Side-chain changes in a minibinder against a tRNA-splicing endonuclease

The binder covers the C-terminal strand of the tRNA-splicing endonuclease from Saccharolobus islandicus, along with a neighboring helix and the loop leading into it. This surface mixes hydrophobic side chains with charged ones.

Target sequence: MVKALLVGSKVLIPNVDESRYIYSNGFYGKAIGISKPKGPKDIIRPLELSLIESVYLAKKGLIKVIDKNGEVLEYEKLYEYSSKIINKFDIMYRVYEDLREKGFIVRSGVKYGADFAVYTLGPGLEHAPYVVIAVDIDEEITPHELLSFGRVSHSTRKRLVLALVDRKSESVRYIMFKWVKM

Starting minibinder, 94 residues: IDFSNGDKDAIHIEFNETDNNIAYILIEKDNYLYTYRFDASDFDLDDDDVVITYEDLEKMELLSIQPFGPGAKIKIREGEKDGISYPKFKVVNR

A model of the two together, with the target as the first chain:
């Protein structure tokens, strides 16, 4: 079980060999100061995990998260902490977990204006074929928001997937958007 | 309906869990949302440069024309026709 440290809104794996192990085991996190690793061998710095990744890995028993007081933070407590800091954490985490359990590799989509970038093989082996936005199925959207899904797909040259989360059943449905020229 | 003004925003939606290749096109024009249903096998939707002409649209099934101005709200719901699920964009105004 890999030792990890809670630092504000991130989780740090300070040991480089353990960082490489976690990265190689599903392309989790980002090594500090290494923006475009070509593979696990390039993980030569401590790994930084998002809170979403950290809750998932702690729930899977792959990491043990330690707070700044040296206390072990169980994944339920880390989830609770994370939900207070990150808007829509519950629906983002539901989608993250669903995609991971389906065998996809799930990374941050922030640079695409989305919640996730999703791979089947991994970064460095392929370009991300999909970007994902998680939404509550009961939320209303505006015309501007609906049309923007197509524009995100066009601008990124990726298919945008809208993940509709039903909070009651915890089920997730997926709708793919592609911008089409007329 | 005349969509011949060059590049327009069209949104293709595909449900990956159907085995009939049914897809949908959403077009906004003059604050209305036009929804068409078509057979995805008729087009190479993996091609980033695919073009849908107005002649193509005339062959498709027009499902709805809904008000789509700035004050409109939309819910995405599941519709069903002939035992096949599809996305239904329901305009919610009060």
């Amino acid at each position: 079980m890999v030792k990890a440290l809670l630092v504000g809104s991130k989780v740090l794996i300070p040991n480089v060999d353990e960082s490489r192990y976690i990265y190689s085991n599903g392309f989790y996190g980002k090594a500090i100061g290494i923006s475009k690793p070509k593979g696990p061998k390039d993980i030569i710095r401590p790994l930084e995990l998002s809170l979403i990744e950290s809750v998932y890995l702690a729930k899977k028993g792959l990491i043990k998260v330690i707070d700044k007081n040296g206390e072990v933070l169980e994944y339920e407590k880390l989830y609770e902490y994370s939900s207070k800091i990150i808007n829509k954490f519950d629906i983002m985490y539901r989608v993250y977990e669903d995609l991971r359990e389906k065998g996809f590799i799930v990374r941050s989509g922030v640079k695409y204006g989305a919640d996730f970038a999703v791979y089947t093989l991994g970064p460095g082996l392929e370009h991300a074929p999909y970007v994902v936005i998680a939404v509550d199925i009961d939320e209303e959207i505006t015309p501007h928001e609906l049309l923007s899904f197509g524009r995100v797909s066009h601008s990124t040259r990726k298919r945008l997937v809208l993940a509709l989360v039903d909070r009651k059943s915890e089920s997730v449905r997926y709708i793919m958007f592609k911008w089409v020229k007329m | 309906i005349d969509f011949s003004n060059g590049d327009k925003d069209a949104i293709h939606i595909e449900f990956n869990e159907t085995d009939n290749n049914i897809a949908y096109i959403l077009i906004e024009k003059d604050n209305y949302l036009y929804t068409y249903r078509f057979d995805a096998s008729d087009f190479d939707l993996d091609d980033d440069d695919v073009v849908i002409t107005y002649e193509d649209l005339e062959k498709m099934e027009l499902l709805s024309i809904q008000p789509f101005g700035p004050g409109a709200k939309i819910k995405i719901r599941e519709g069903e026709k002939d035992g096949i699920s599809y996305p239904k964009f329901k305009v919610v105004n009060r």

All structures and binding effects described here are computed rather than measured. In the starting model, the binder's first strand pairs with the target backbone at M176, K178 and V180, while its fifth strand pairs with target I141. Each mutant is built on the best design so far and compared with it, and changes are always in the binder.

E14R+F15D+V50L+K81Y leaves predicted affinity about as it is. In the first strand, R14 keeps the backbone hydrogen bond to target M176 but loses the glutamate's salt bridge to target R159, while D15 gains one to target R173, perhaps an even trade. Loop residue L50 reaches target V180, and Y81 makes no lasting contact.

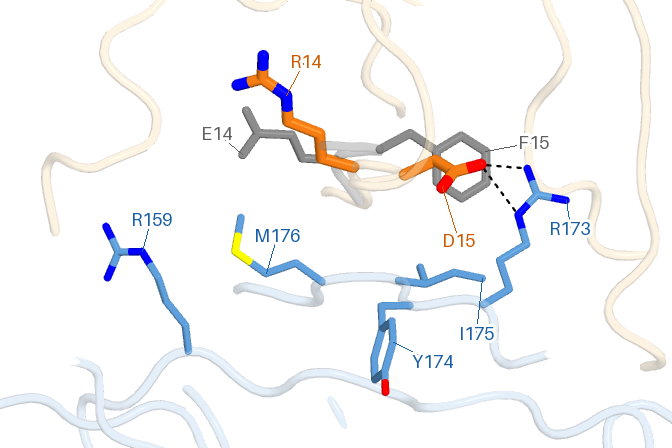
E14R+F15D near target R159, R173 and M176, with old side chains gray, new ones orange and target residues blue. Throughout, dashed lines are the polar contacts of just the one model drawn; the text follows the consensus of the predictions, so the two can differ.

Predicted binding after D9F+N16E+I27Y is on par with that of the start. F9 meets L147 on the target helix, E16 meets target Y174, and Y27 takes over the contact with target M182. Binder I11 and F68 lose contacts with the same helix, which may cancel the gains.

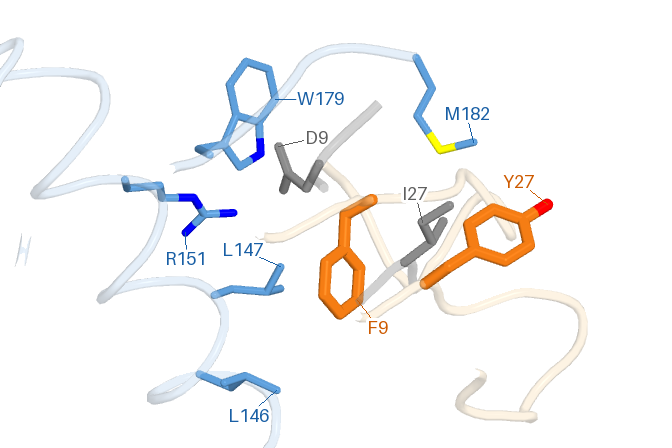
D9F+I27Y beside target L147, W179 and M182.

Carrying E14R+N16L+V50L+R-for-K at position 73 (K73R), the modelled complex appears more stable than the start. Just past the first strand, N16 only grazes target M176, whereas L16 rests against target V161, Y174 and M176 and pairs with the Y174 backbone. R73 adds a contact with target T142. A leucine suits this hydrophobic patch and may explain the gain, though it is not tested alone. All four changes are carried forward.

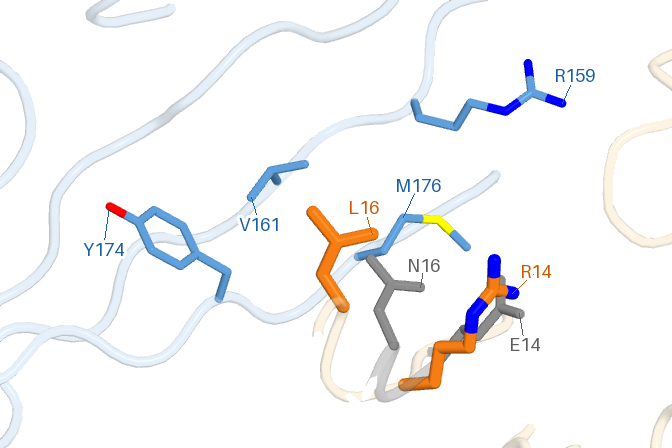
E14R+N16L beside target R159, V161, Y174 and M176.

The next mutant, I11V+V51D+R73N+I76W, is predicted to impair binding greatly. V11 still reaches the target helix, but D51 loses target M182 and N73 loses target T142. In the fifth strand, W76 exchanges target I141 for I137 and I175. A charge beside methionine or a bulky ring in place of isoleucine could be the cost.

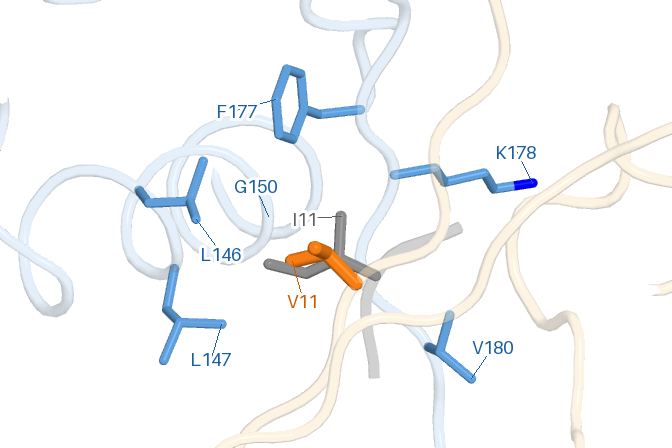
I11V beside target L147, G150 and F177.

I13Y+E17D is a large predicted improvement on the best design so far. In the first strand, Y13 spans target I175 and F177, where isoleucine reaches only F177. D17 keeps the salt bridge to target R173, which also gains a hydrogen bond from binder S85. The broader ring and the shorter acid may both improve the fit, and both are carried forward.

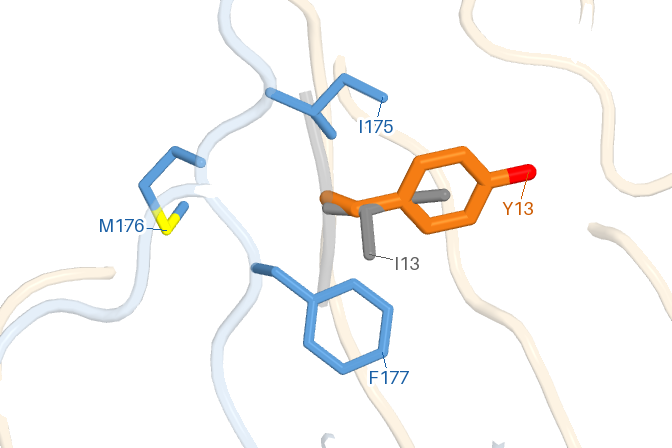
I13Y beside target I175, M176 and F177.

H12I+F15S+F68L+K75L has little effect on predicted affinity. I12 keeps its backbone pairing and its contact with target V180, but no longer lies against target M176 and K178. S15 gives up target R173 and I175, and loop residue L68 gives up target L146. L75 adds target D138, possibly compensating.

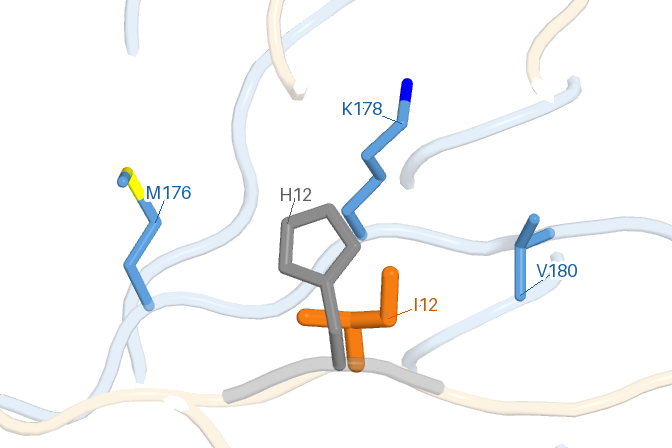
H12I beside target M176, K178 and V180.

Binding after R14N+D17E+I27K+I52V is predicted to be far worse. Each changed residue keeps its partners, so the contacts do not readily explain the drop. One possibility is that K27, in the second strand, puts an unwelcome charge against target M182.

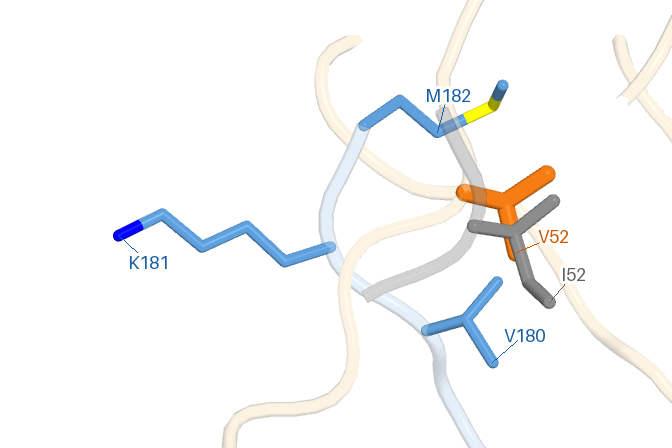
I52V beside target V180, K181 and M182.

With S4Q+Y13T+L50M+R73Y, the modelled complex is probably less stable. T13 gains a hydrogen bond to the backbone of target M176 but loses target I175, and M50 loosens from target V180. Y73 keeps the arginine's contacts, and Q4 stays off the target. Reduced hydrophobic cover is a plausible cause.

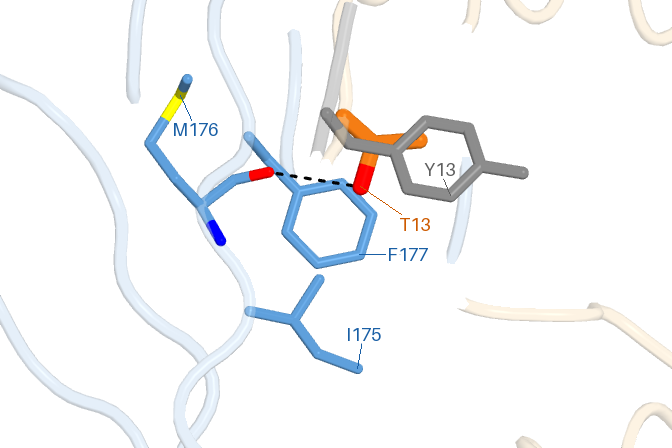
Y13T beside target I175, M176 and F177.

Modelling S4D+F15N+L26N+P87I suggests that it severely impairs binding. N15 all but lets go of target R173 and I175, as does N26 of target L146. In the sixth strand, I87 touches more of the target than proline does, but the hydrogen bond from binder S85 disappears. Polar amides may be poor substitutes on this hydrophobic surface.

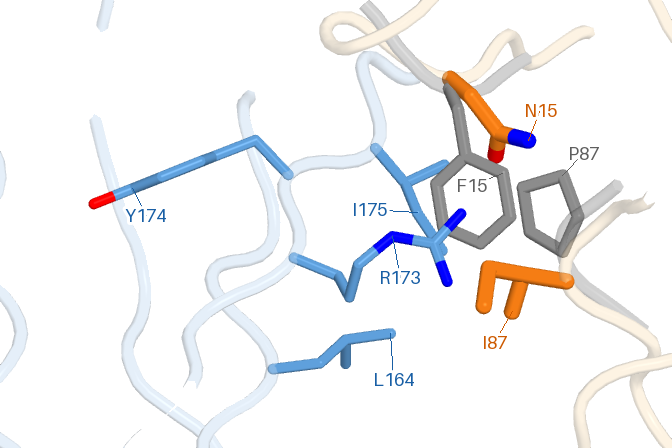
F15N+P87I beside target L164, R173 and I175.

R14L+R94F is a large predicted step back. Beforehand, R14 pairs with target M176 through its backbone, and the terminal R94 has no stable partner. The mutant cannot be placed reliably on the target, so contacts offer no explanation.

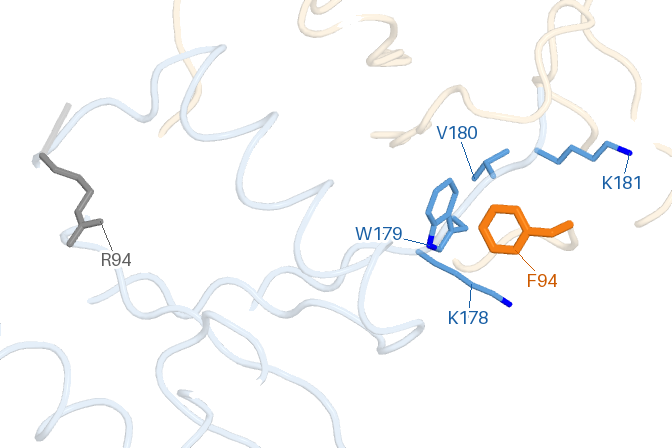
R94F with target K178, W179, V180 and K181, the old binder laid onto the new pose.

H12I+F15S+K75L leaves predicted affinity essentially unchanged. I12 holds target V180, S15 again loses the ring's contacts, and L75 lies along target D138, E139 and E140. The outcome matches that of the same set with F68L, suggesting that leucine is tolerated at binder position 68.

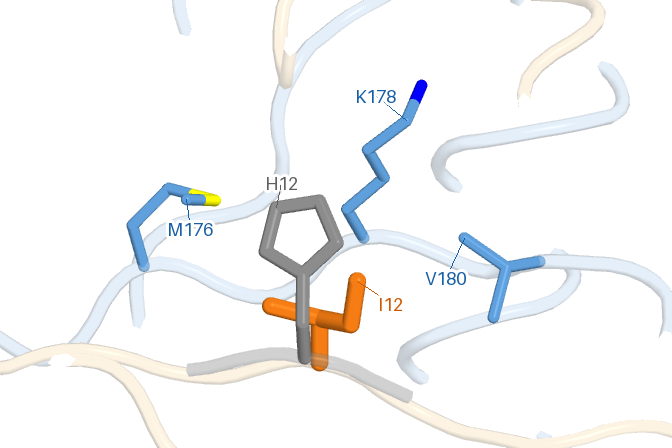
H12I beside target M176, K178 and V180.

Predicted binding after H12I+F15S+L26A is worse than that of the best design so far. I12 and S15 behave much as before, while A26 in the second strand no longer reaches target L146. Trimming two hydrophobic side chains without the added contacts of L75 may remove too much.

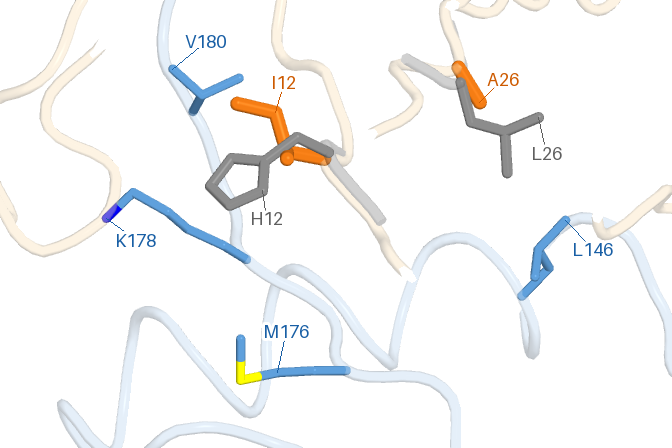
H12I+L26A beside target L146, M176, K178 and V180.

Carrying F3Y+S4W+Y13V+I76M, the complex is predicted to be far less stable. Neither new aromatic in the N-terminal loop settles on the target, and M76 keeps the contact with target L164. V13 retains target F177 but loses I175, again hinting that a small side chain serves poorly here.

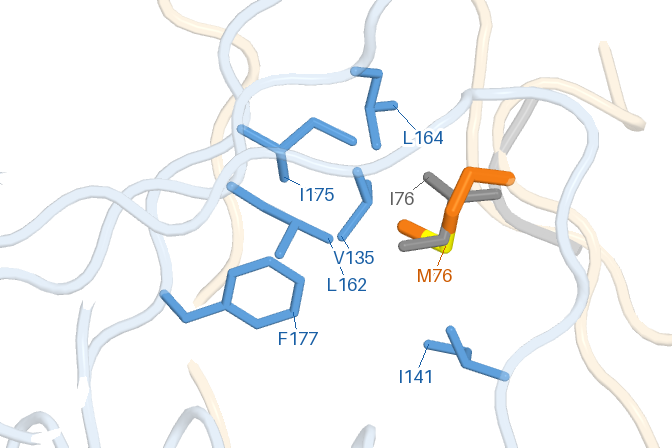
I76M beside target I141, L164, I175 and F177.

In the model, H12I+L26A+K75L appears to enhance binding slightly. I12 holds target V180, A26 gives up target L146, and L75 extends the lysine's contact with target E140 to D138 and E139. Unlike the other H12I mutants, this one retains binder F15, which suggests that its ring is useful, although no comparison isolates it. All three changes are carried forward.

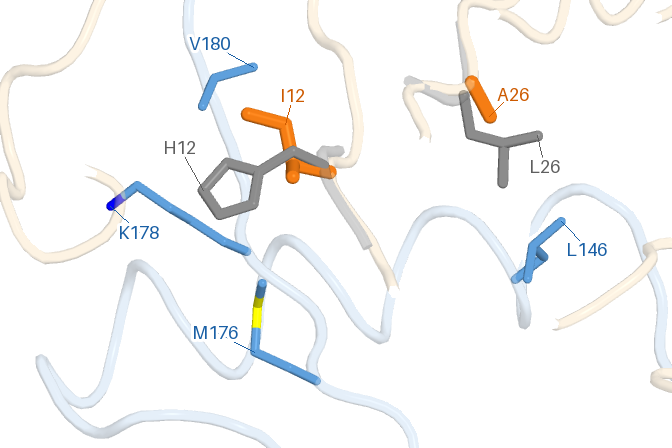
H12I+L26A beside target L146, M176, K178 and V180.

A10Y+L45Y is a predicted regression. Y10 spreads from target M182 onto V180 and K181, and loop residue Y45 adds contacts along target M176 to K178. However, binder K8 and D9 lose their hydrogen bonds to target M182 and W179. The extra bulk may displace the beginning of the first strand.

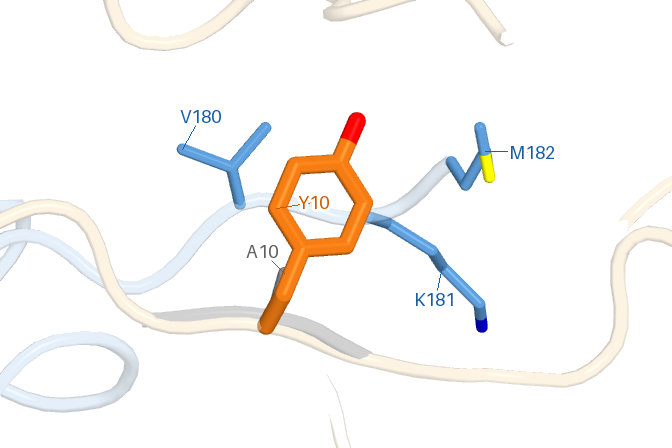
A10Y beside target V180, K181 and M182.

D9V+F68Q+I74H sharply weakens predicted affinity, and no trustworthy bound arrangement emerges. Before the changes, D9 bonds to target W179, F68 covers target P143, L146 and L147, and I74 lies against target I141 to P143. More polar residues at the latter two sites plausibly spoil a hydrophobic fit.

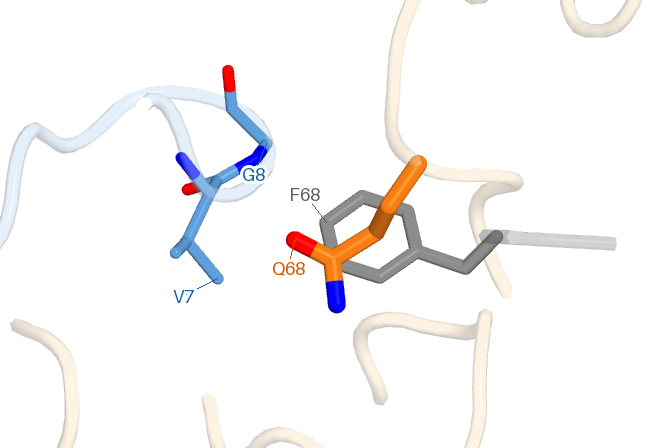
F68Q with target V7 and G8, the old binder laid onto the new pose.

Computed binding after D9V+A10L is level with that of the best design so far. The first strand seems to slip by one residue: V9 takes over the backbone pairing with target V180, L10 meets target F177, and binder I11 pairs with target K178. The shifted strand apparently serves equally well, and the changes are not kept.

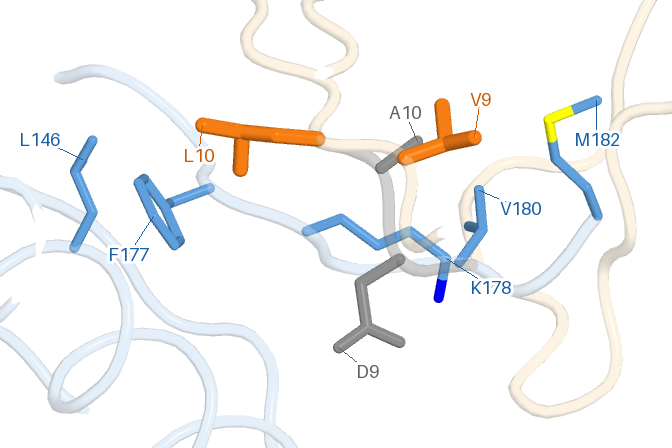
D9V+A10L with target F177, K178, V180 and M182, the old binder laid onto the new pose.

The best design overall carries H12I+I13Y+E14R+N16L+E17D+L26A+V50L+K73R+K75L and is predicted to bind far better than the start.

Final sequence: IDFSNGDKDAIIYRFLDTDNNIAYIAIEKDNYLYTYRFDASDFDLDDDDLVITYEDLEKMELLSIQPFGPGARILIREGEKDGISYPKFKVVNR

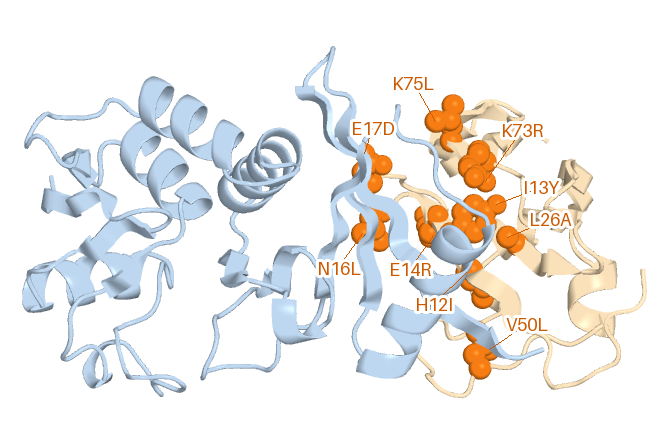
The whole final complex, with the target pale blue, the binder pale orange and side chains that differ from the start as orange spheres.

The predictions favor a binder whose residues 8 to 16 pair with the target's C-terminal strand and cover its hydrophobic side chains. The preferred combination has tyrosine at 13 against target F177, phenylalanine at 15 over target I175, leucine at 16 against target V161 and Y174, and aspartate at 17 facing target R173. Around that strand, it keeps hydrophobic residues at binder positions 27, 51 and 52 by target M182, at 68 on the target helix, and at 74 and 76 by target I141, with leucine at 75 along the target loop.

Because the changes come in groups, the warnings are inferences. The predictions disfavor small residues at binder position 13, charges at 27 or 51, polar residues at 68 and 74, replacing isoleucine 76 with tryptophan or methionine, and paired tyrosines at 10 and 45, whose new contacts come with the loss of existing hydrogen bonds.